Side-chain substitutions in a helical minibinder against a Dreissena polymorpha cystatin domain-containing protein

The binder covers an extended surface of its target, a cystatin domain-containing protein from the zebra mussel Dreissena polymorpha. This surface runs along a largely hydrophobic N-terminal helical stretch and continues onto strands and loops bordered by acidic residues. The binder has 83 residues and meets it with two helices joined by a loop. All structures and binding outcomes here are computed predictions, and none is measured in an assay.

Target sequence: MAAISCKILALTALVTMVQASSLSSFTLGGKEPMDSNDLEVDEIANFAANDIGSEYSVESVLKAQKQLVNGINYFLTIRISKSESIQARTCDVLVFNPPGTESYSLTSFSCY

Starting binder sequence: MEELEMEILEQAEEILRVNEEFERAKEQVQRAREEAKKNNSKEQRRRVRQAEHEAARLAIQFMEAMKTLPLLEIQLMMMMMNQ

This is the structural model for those sequences.
Amino acid sequence: MAAISCKILALTALVTMVQASSLSSFTLGGKEPMDSNDLEVDEIANFAANDIGSEYSVESVLKAQKQLVNGINYFLTIRISKSESIQARTCDVLVFNPPGTESYSLTSFSCY
Amino acid sequence: MEELEMEILEQAEEILRVNEEFERAKEQVQRAREEAKKNNSKEQRRRVRQAEHEAARLAIQFMEAMKTLPLLEIQLMMMMMNQ
């Protein structure tokens, strides 16, 4: 083992410690609840409802989470209803915001 | 051997540089989130989103860089075993 190999081992140990420290303070891929006062929640919910069907409007948002990936995933549970209807549907929706954009896309939805 | 050792050092240096950028990006997310609590507006939420995108990009870059280093170290160890 040359002196360079010892330096490599020492640097590798430092990098490993840096990795543990840096990643422990940042959640990538984990779902976290969104603030109830977040205006973005209403914006995303309205986008999703309109994308499911233009006749739908959001009655309420029951749950909202975000997930930082390569972009931002939003998981919402929303109640939506048609104009002039008293019957509402509950839908789980997944909305995606691609990196570097202000656009949304409805990745999937499931109404029950 | 010497080329591989240089590659390992260069990779380790890259990881440390990306980590510095990642740490700064995490601080920006924290500051943006705190500012948005004080001023709950669409503009402040946009700034939070932008900071979150940058931090996530750097986290991905950091993790990708970390995957390469052990592979190079295994190669070096295998070369030493053949001498």

Each trial modifies the incumbent, the best design so far, and is compared with it. Residues belong to the binder unless identified as the target's.

Trial 1 substitutes R to Q at position 49, in the second helix, after which the binder is predicted to bind about as strongly as before. R49 packs against target E40 and I72 and forms a salt bridge with the former. Q49 instead hydrogen bonds to target E40, Y74 and Y104, while R46 gains a salt bridge to target E43. The exchange appears to balance, and the starting design remains the incumbent.

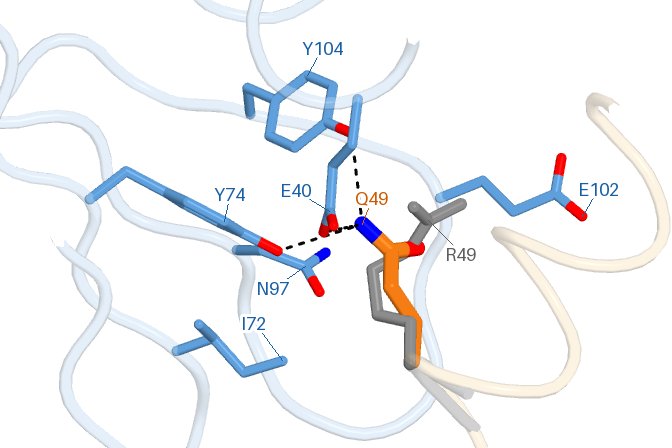
R to Q at position 49 near target E40, Y74 and Y104, with the old side chain gray, the new one orange and target residues blue. Throughout, dashed lines are the polar contacts of just the one model drawn; a bond that most other predictions lack is treated as absent in the text.

In trial 2, the variant with L to M at position 76, late in the second helix, shows little change in predicted affinity. L76 has no persistent contact, whereas the longer methionine reaches target I8. R49 meanwhile loses its packing against target I72. The substitution is not retained.

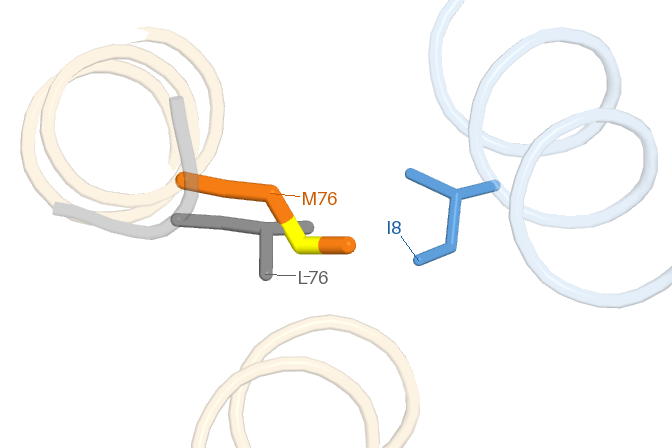
L to M at position 76 beside target I8.

With M to L at position 63 in trial 3, the complex is expected to form about as readily. Both side chains lie against target L23 from the second helix, suggesting that either hydrophobic shape serves. M63 stays.

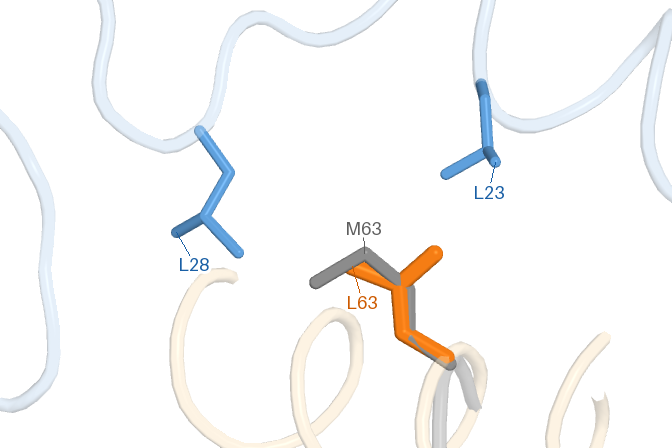
M to L at position 63 with target L23 and L28.

Trial 4 introduces F to L at position 62, in the second helix, and improves the binder's predicted grip. F62 rests on target V18, Q19 and L23. Leucine keeps the last two and adds a backbone hydrogen bond to target Q19. Elsewhere, I15, F22 and L69 gain packing against target Q19, L23 and T12, respectively, while A12 and N19 lose packing and R33 loses its salt bridge to target E32. The smaller side chain may let the helices settle differently against the target. This variant becomes the incumbent.

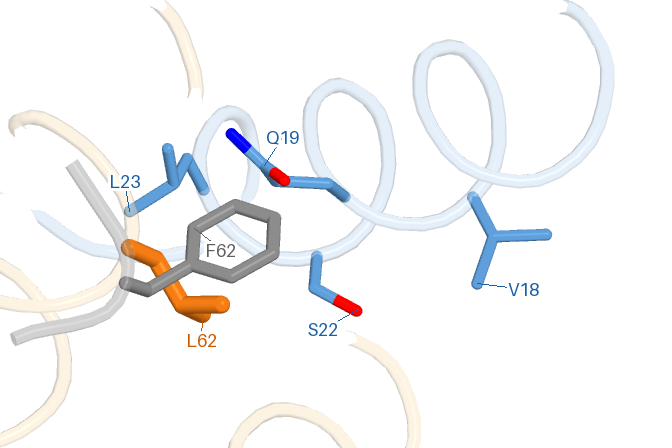
F to L at position 62 among target V18, Q19, S22 and L23.

In trial 5, with E to A at position 13 and V to L at position 29, predicted affinity increases. Both lie in the first helix. Position 13 has no lasting target contact in either form, L29 only grazes target F26, and I60 gains packing against target L28. Alanine and leucine both favor helices, which may help, but the contacts explain little and neither substitution can be credited alone. Both are carried forward.

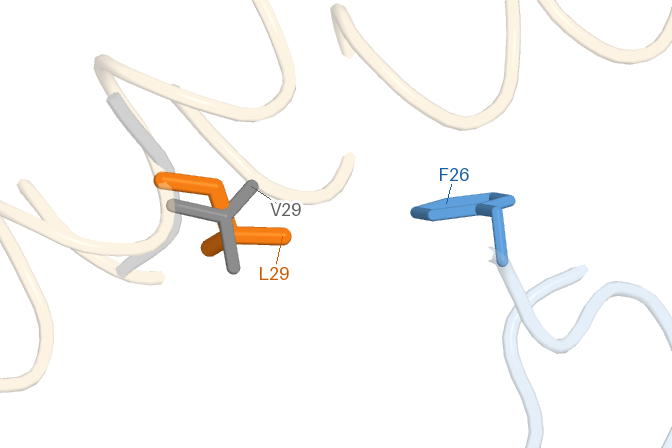
V to L at position 29 beside target F26.

Following M to N at position 77 in trial 6, modelled binding is about as strong as before. M77, late in the second helix, packs against target L9. The shorter, polar asparagine scarcely reaches it, and M80 loses the same partner. These peripheral contacts seem to contribute little, and the incumbent stands.

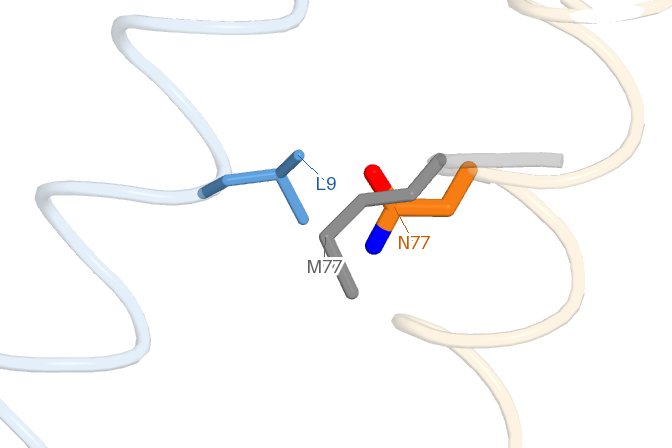
M to N at position 77 beside target L9.

Trial 7 applies R to Q at position 49 to the current incumbent and gives approximate parity in predicted affinity. Here R49 forms salt bridges with target E40, E43 and E102 and packs against target I72. Glutamine's hydrogen bonds to target E40, Y74 and Y104 apparently compensate without surpassing them. R49 stays.

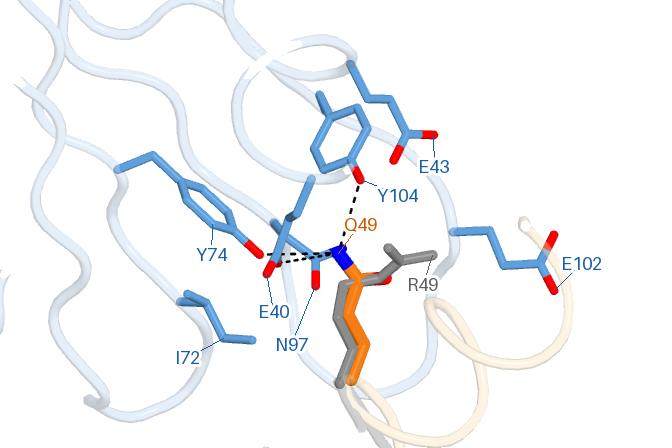
R to Q at position 49 with target E40, E43, I72, Y74, E102 and Y104.

When the binder undergoes R to I at position 45 in trial 8, the complex is predicted to form more readily. This residue, early in the second helix, packs against target L39 and E40 in both forms, but isoleucine gives up a salt bridge to target E43. R49 also loses its packing against target E40 and its bridge to target E102. A compact nonpolar side chain may suit the neighboring target leucine better, and exposed salt bridges often contribute little. I45 joins the incumbent.

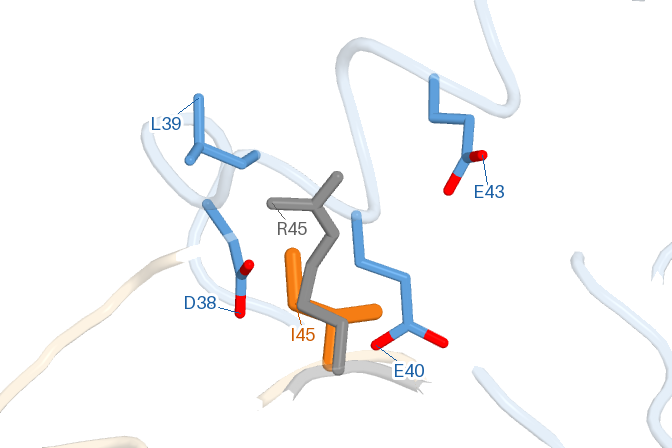
R to I at position 45 with target D38, L39, E40 and E43.

Trial 9 combines N to Q at position 19 with I to F at position 60, and greatly loosens the predicted grip. In the first helix, N19 hydrogen bonds to target S22, whereas the longer glutamine only packs there. In the second, F60 keeps isoleucine's contacts with target L28 and N70 and adds target V69. The lost hydrogen bond, crowding by the ring, or both could be responsible. The pair is discarded.

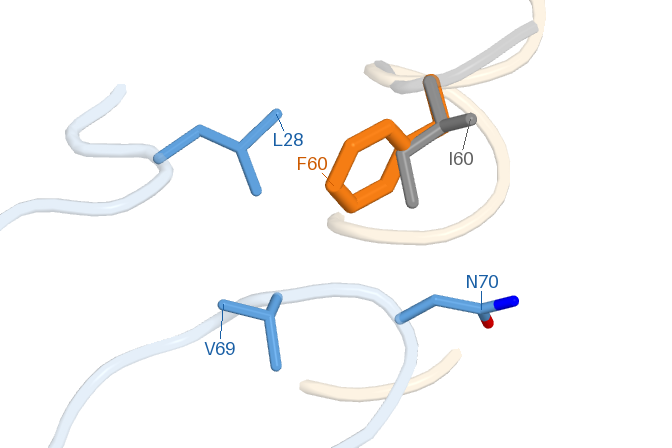
I to F at position 60 with target L28, V69 and N70.

In trial 10, with I to R at position 45 and L to R at position 62, computed affinity decreases sharply. R45 restores the salt bridge to target E43. R62 only brushes target V18 and Q19, losing leucine's packing and backbone hydrogen bond. The first helix gains contacts near the target's N-terminus, but I15 loses target Q19, and N19 and F22 lose target S22. A charge at the largely nonpolar site around position 62 plausibly disturbs the fit, although the reversal at position 45 may share the cost. Neither is kept.

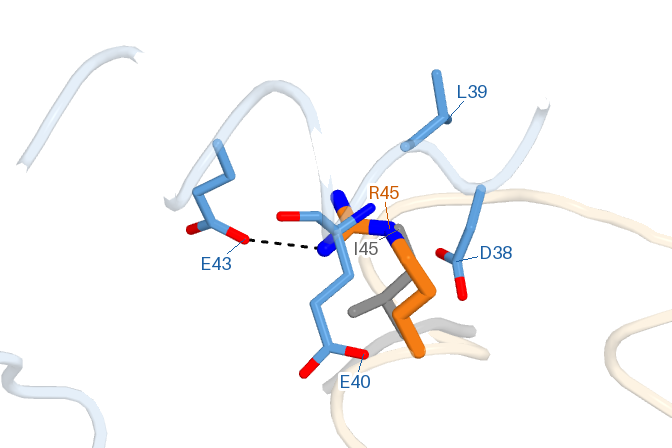
I to R at position 45 with target D38, L39, E40 and E43.

After I to L at position 45 in trial 11, the binder is expected to bind about as strongly. Leucine keeps the packing against target E40 but not target L39, so nonpolar character may matter more than that particular contact. I45 stays.

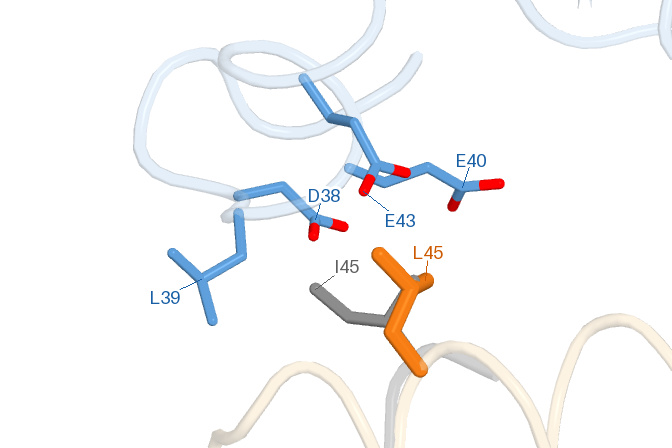
I to L at position 45 near target L39 and E40.

In trial 12, the variant with R to Q at position 49 shows a gain in predicted affinity. Alongside I45, R49 holds just one salt bridge, to target E43. Q49 preserves its packing against target I72 and hydrogen bond to target Y104, and adds a hydrogen bond to target Y74. R46 switches its salt bridge from target E102 to target E43. The background differs from trial 7 only at position 45, which suggests that glutamine pays off once arginine has fewer acidic partners to lose. Q49 is carried forward.

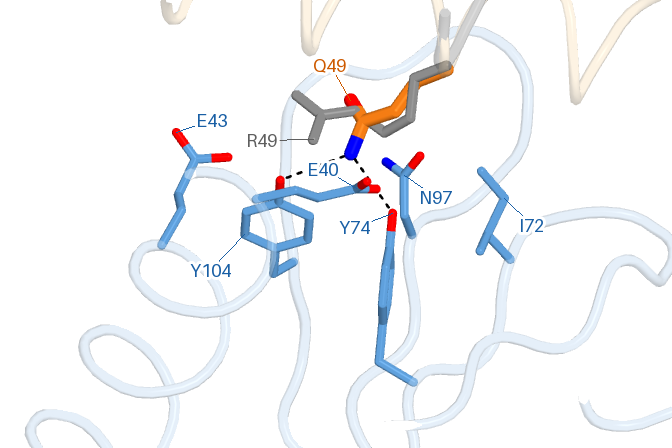
R to Q at position 49 with target E43, I72, Y74 and Y104.

Given Q to R at position 50 in trial 13, the modelled complex forms about as readily. Q50, in the second helix, has no stable contact, and arginine only skims target E102. R46 regains its bridge to that glutamate, while H53 trades packing against target N97 for a hydrogen bond to the backbone of target G100. The changes seem to cancel, and Q50 stays.

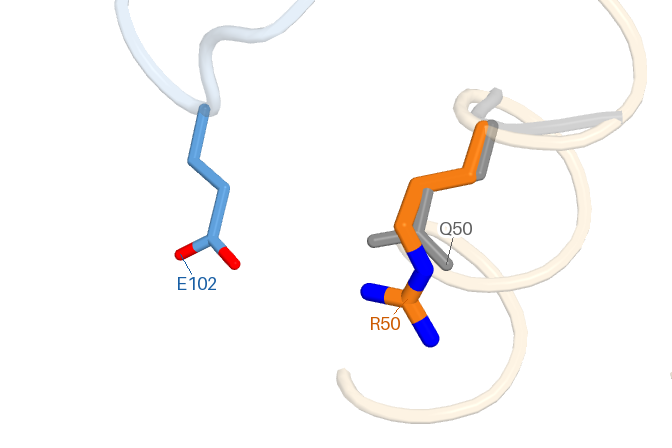
Q to R at position 50 beside target E102.

Introducing A to I at position 12 in trial 14 leaves the predicted grip essentially unchanged. Alanine, in the first helix, lightly touches target T12 and V15, while isoleucine packs against both and target L11. The contacts do not explain why this fuller packing brings no gain. A12 stays.

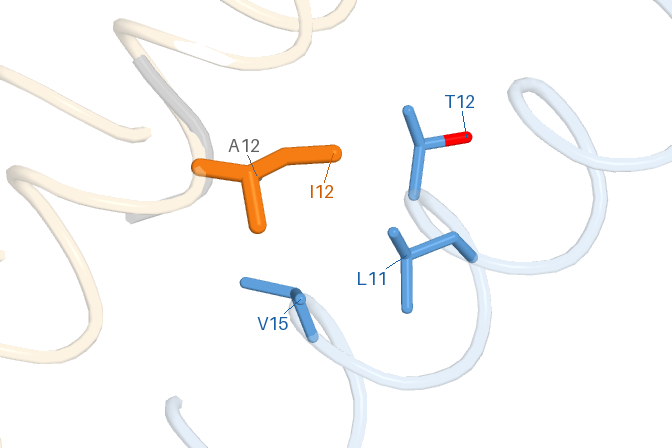
A to I at position 12 with target L11, T12 and V15.

In trial 15, following V to I at position 18, predicted affinity is maintained. Neither side chain makes a sustained target contact from this first-helix position, consistent with the lack of effect. The incumbent is unchanged.

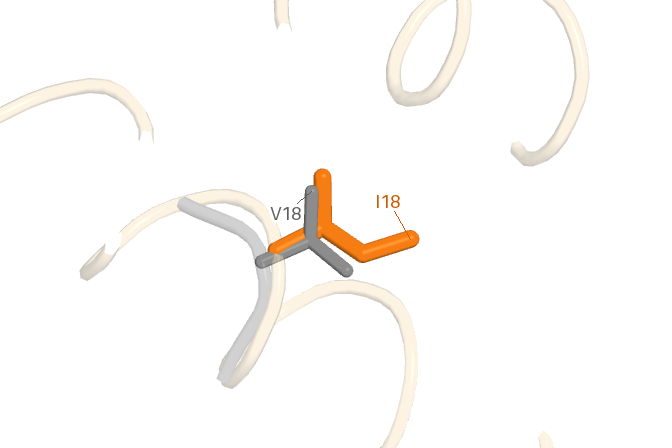
V to I at position 18, with no target residue close enough to draw.

After A to S at position 56 in trial 16, computed binding is about as strong as before. Both small side chains sit in the second helix at the fringe of target F26, L28, L68 and V69. The hydroxyl finds no hydrogen bond to the target, and I60 loses its packing against target L28. A56 stays.

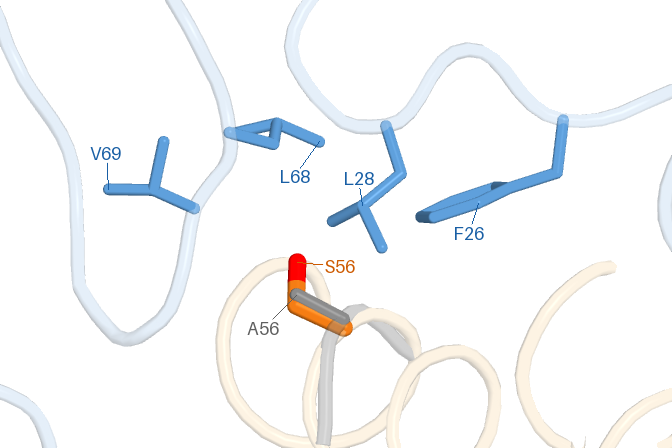
A to S at position 56 with target F26, L28, L68 and V69.

In trial 17, E to R at position 73 yields similar predicted affinity. Both second-helix side chains pack against target L9 and T12 and hydrogen bond to the threonine, and arginine also bonds to the backbone of target L9. With these partners uncharged, reach and hydrogen bonding probably matter more than the sign of the charge. E73 stays.

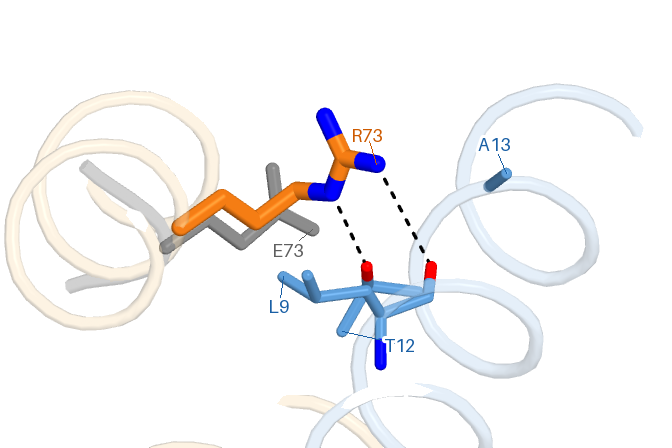
E to R at position 73 with target L9, T12 and A13.

If the binder carries S to K at position 41, as in trial 18, the complex is expected to form about as readily. Both loop residues make only glancing contact with target L39, and lysine gains no salt bridge. S41 stays.

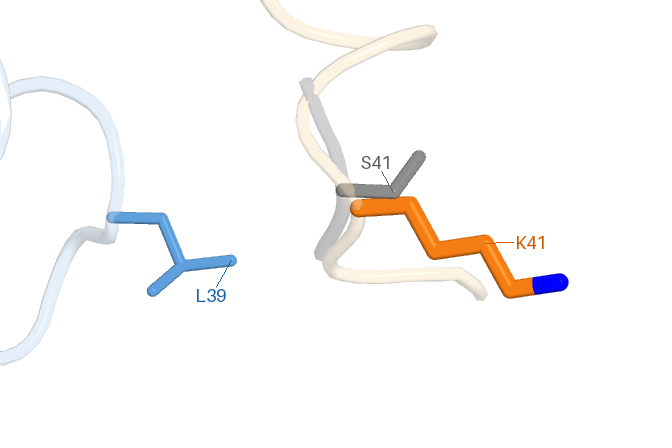
S to K at position 41 beside target L39.

Trial 19 places N to T at position 40 in the incumbent and leaves its modelled grip about the same. Both small polar residues pack against target L39 from the loop, so the contact appears tolerant of either shape. N40 stays.

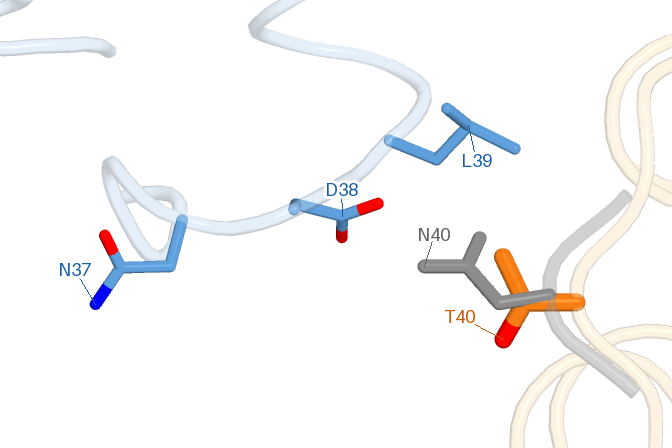
N to T at position 40 with target N37, D38 and L39.

The best design overall is the trial 12 variant, which carries A13, L29, I45, Q49 and L62. It is predicted to bind far better than the starting design, and its interface is modelled with confidence.

Final binder sequence: MEELEMEILEQAAEILRVNEEFERAKEQLQRAREEAKKNNSKEQIRRVQQAEHEAARLAIQLMEAMKTLPLLEIQLMMMMMNQ

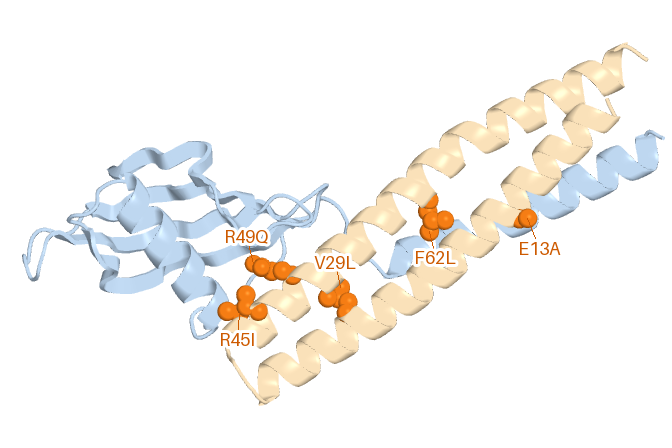
The final complex, with the target pale blue, the binder pale orange and side chains that differ from the start as orange spheres.

The predictions favor a binder that lays nonpolar side chains along the target's N-terminal stretch: I15 and L16 on target V15, F22, L62 and M63 on target L23, and A55 and A59 on target F26. Leucine is preferred to phenylalanine at position 62. Polar residues accompany this packing, with N19, E23 and K26 hydrogen bonding around target S22. Toward the acidic patch, the predictions favor isoleucine or leucine at position 45 and, alongside I45, glutamine at position 49 to reach target Y74 and Y104. R46 and E52 supply salt bridges to target E43 and K66, and H53 hydrogen bonds to target N97, although these residues are not themselves varied.

The combinations to avoid are Q19 with F60 and R45 with R62, both of which greatly weaken predicted binding and lose the hydrogen bond from position 19 to target S22. Extra packing at positions 12 and 76, and added positive charge at positions 41, 50 and 73, bring no clear predicted benefit.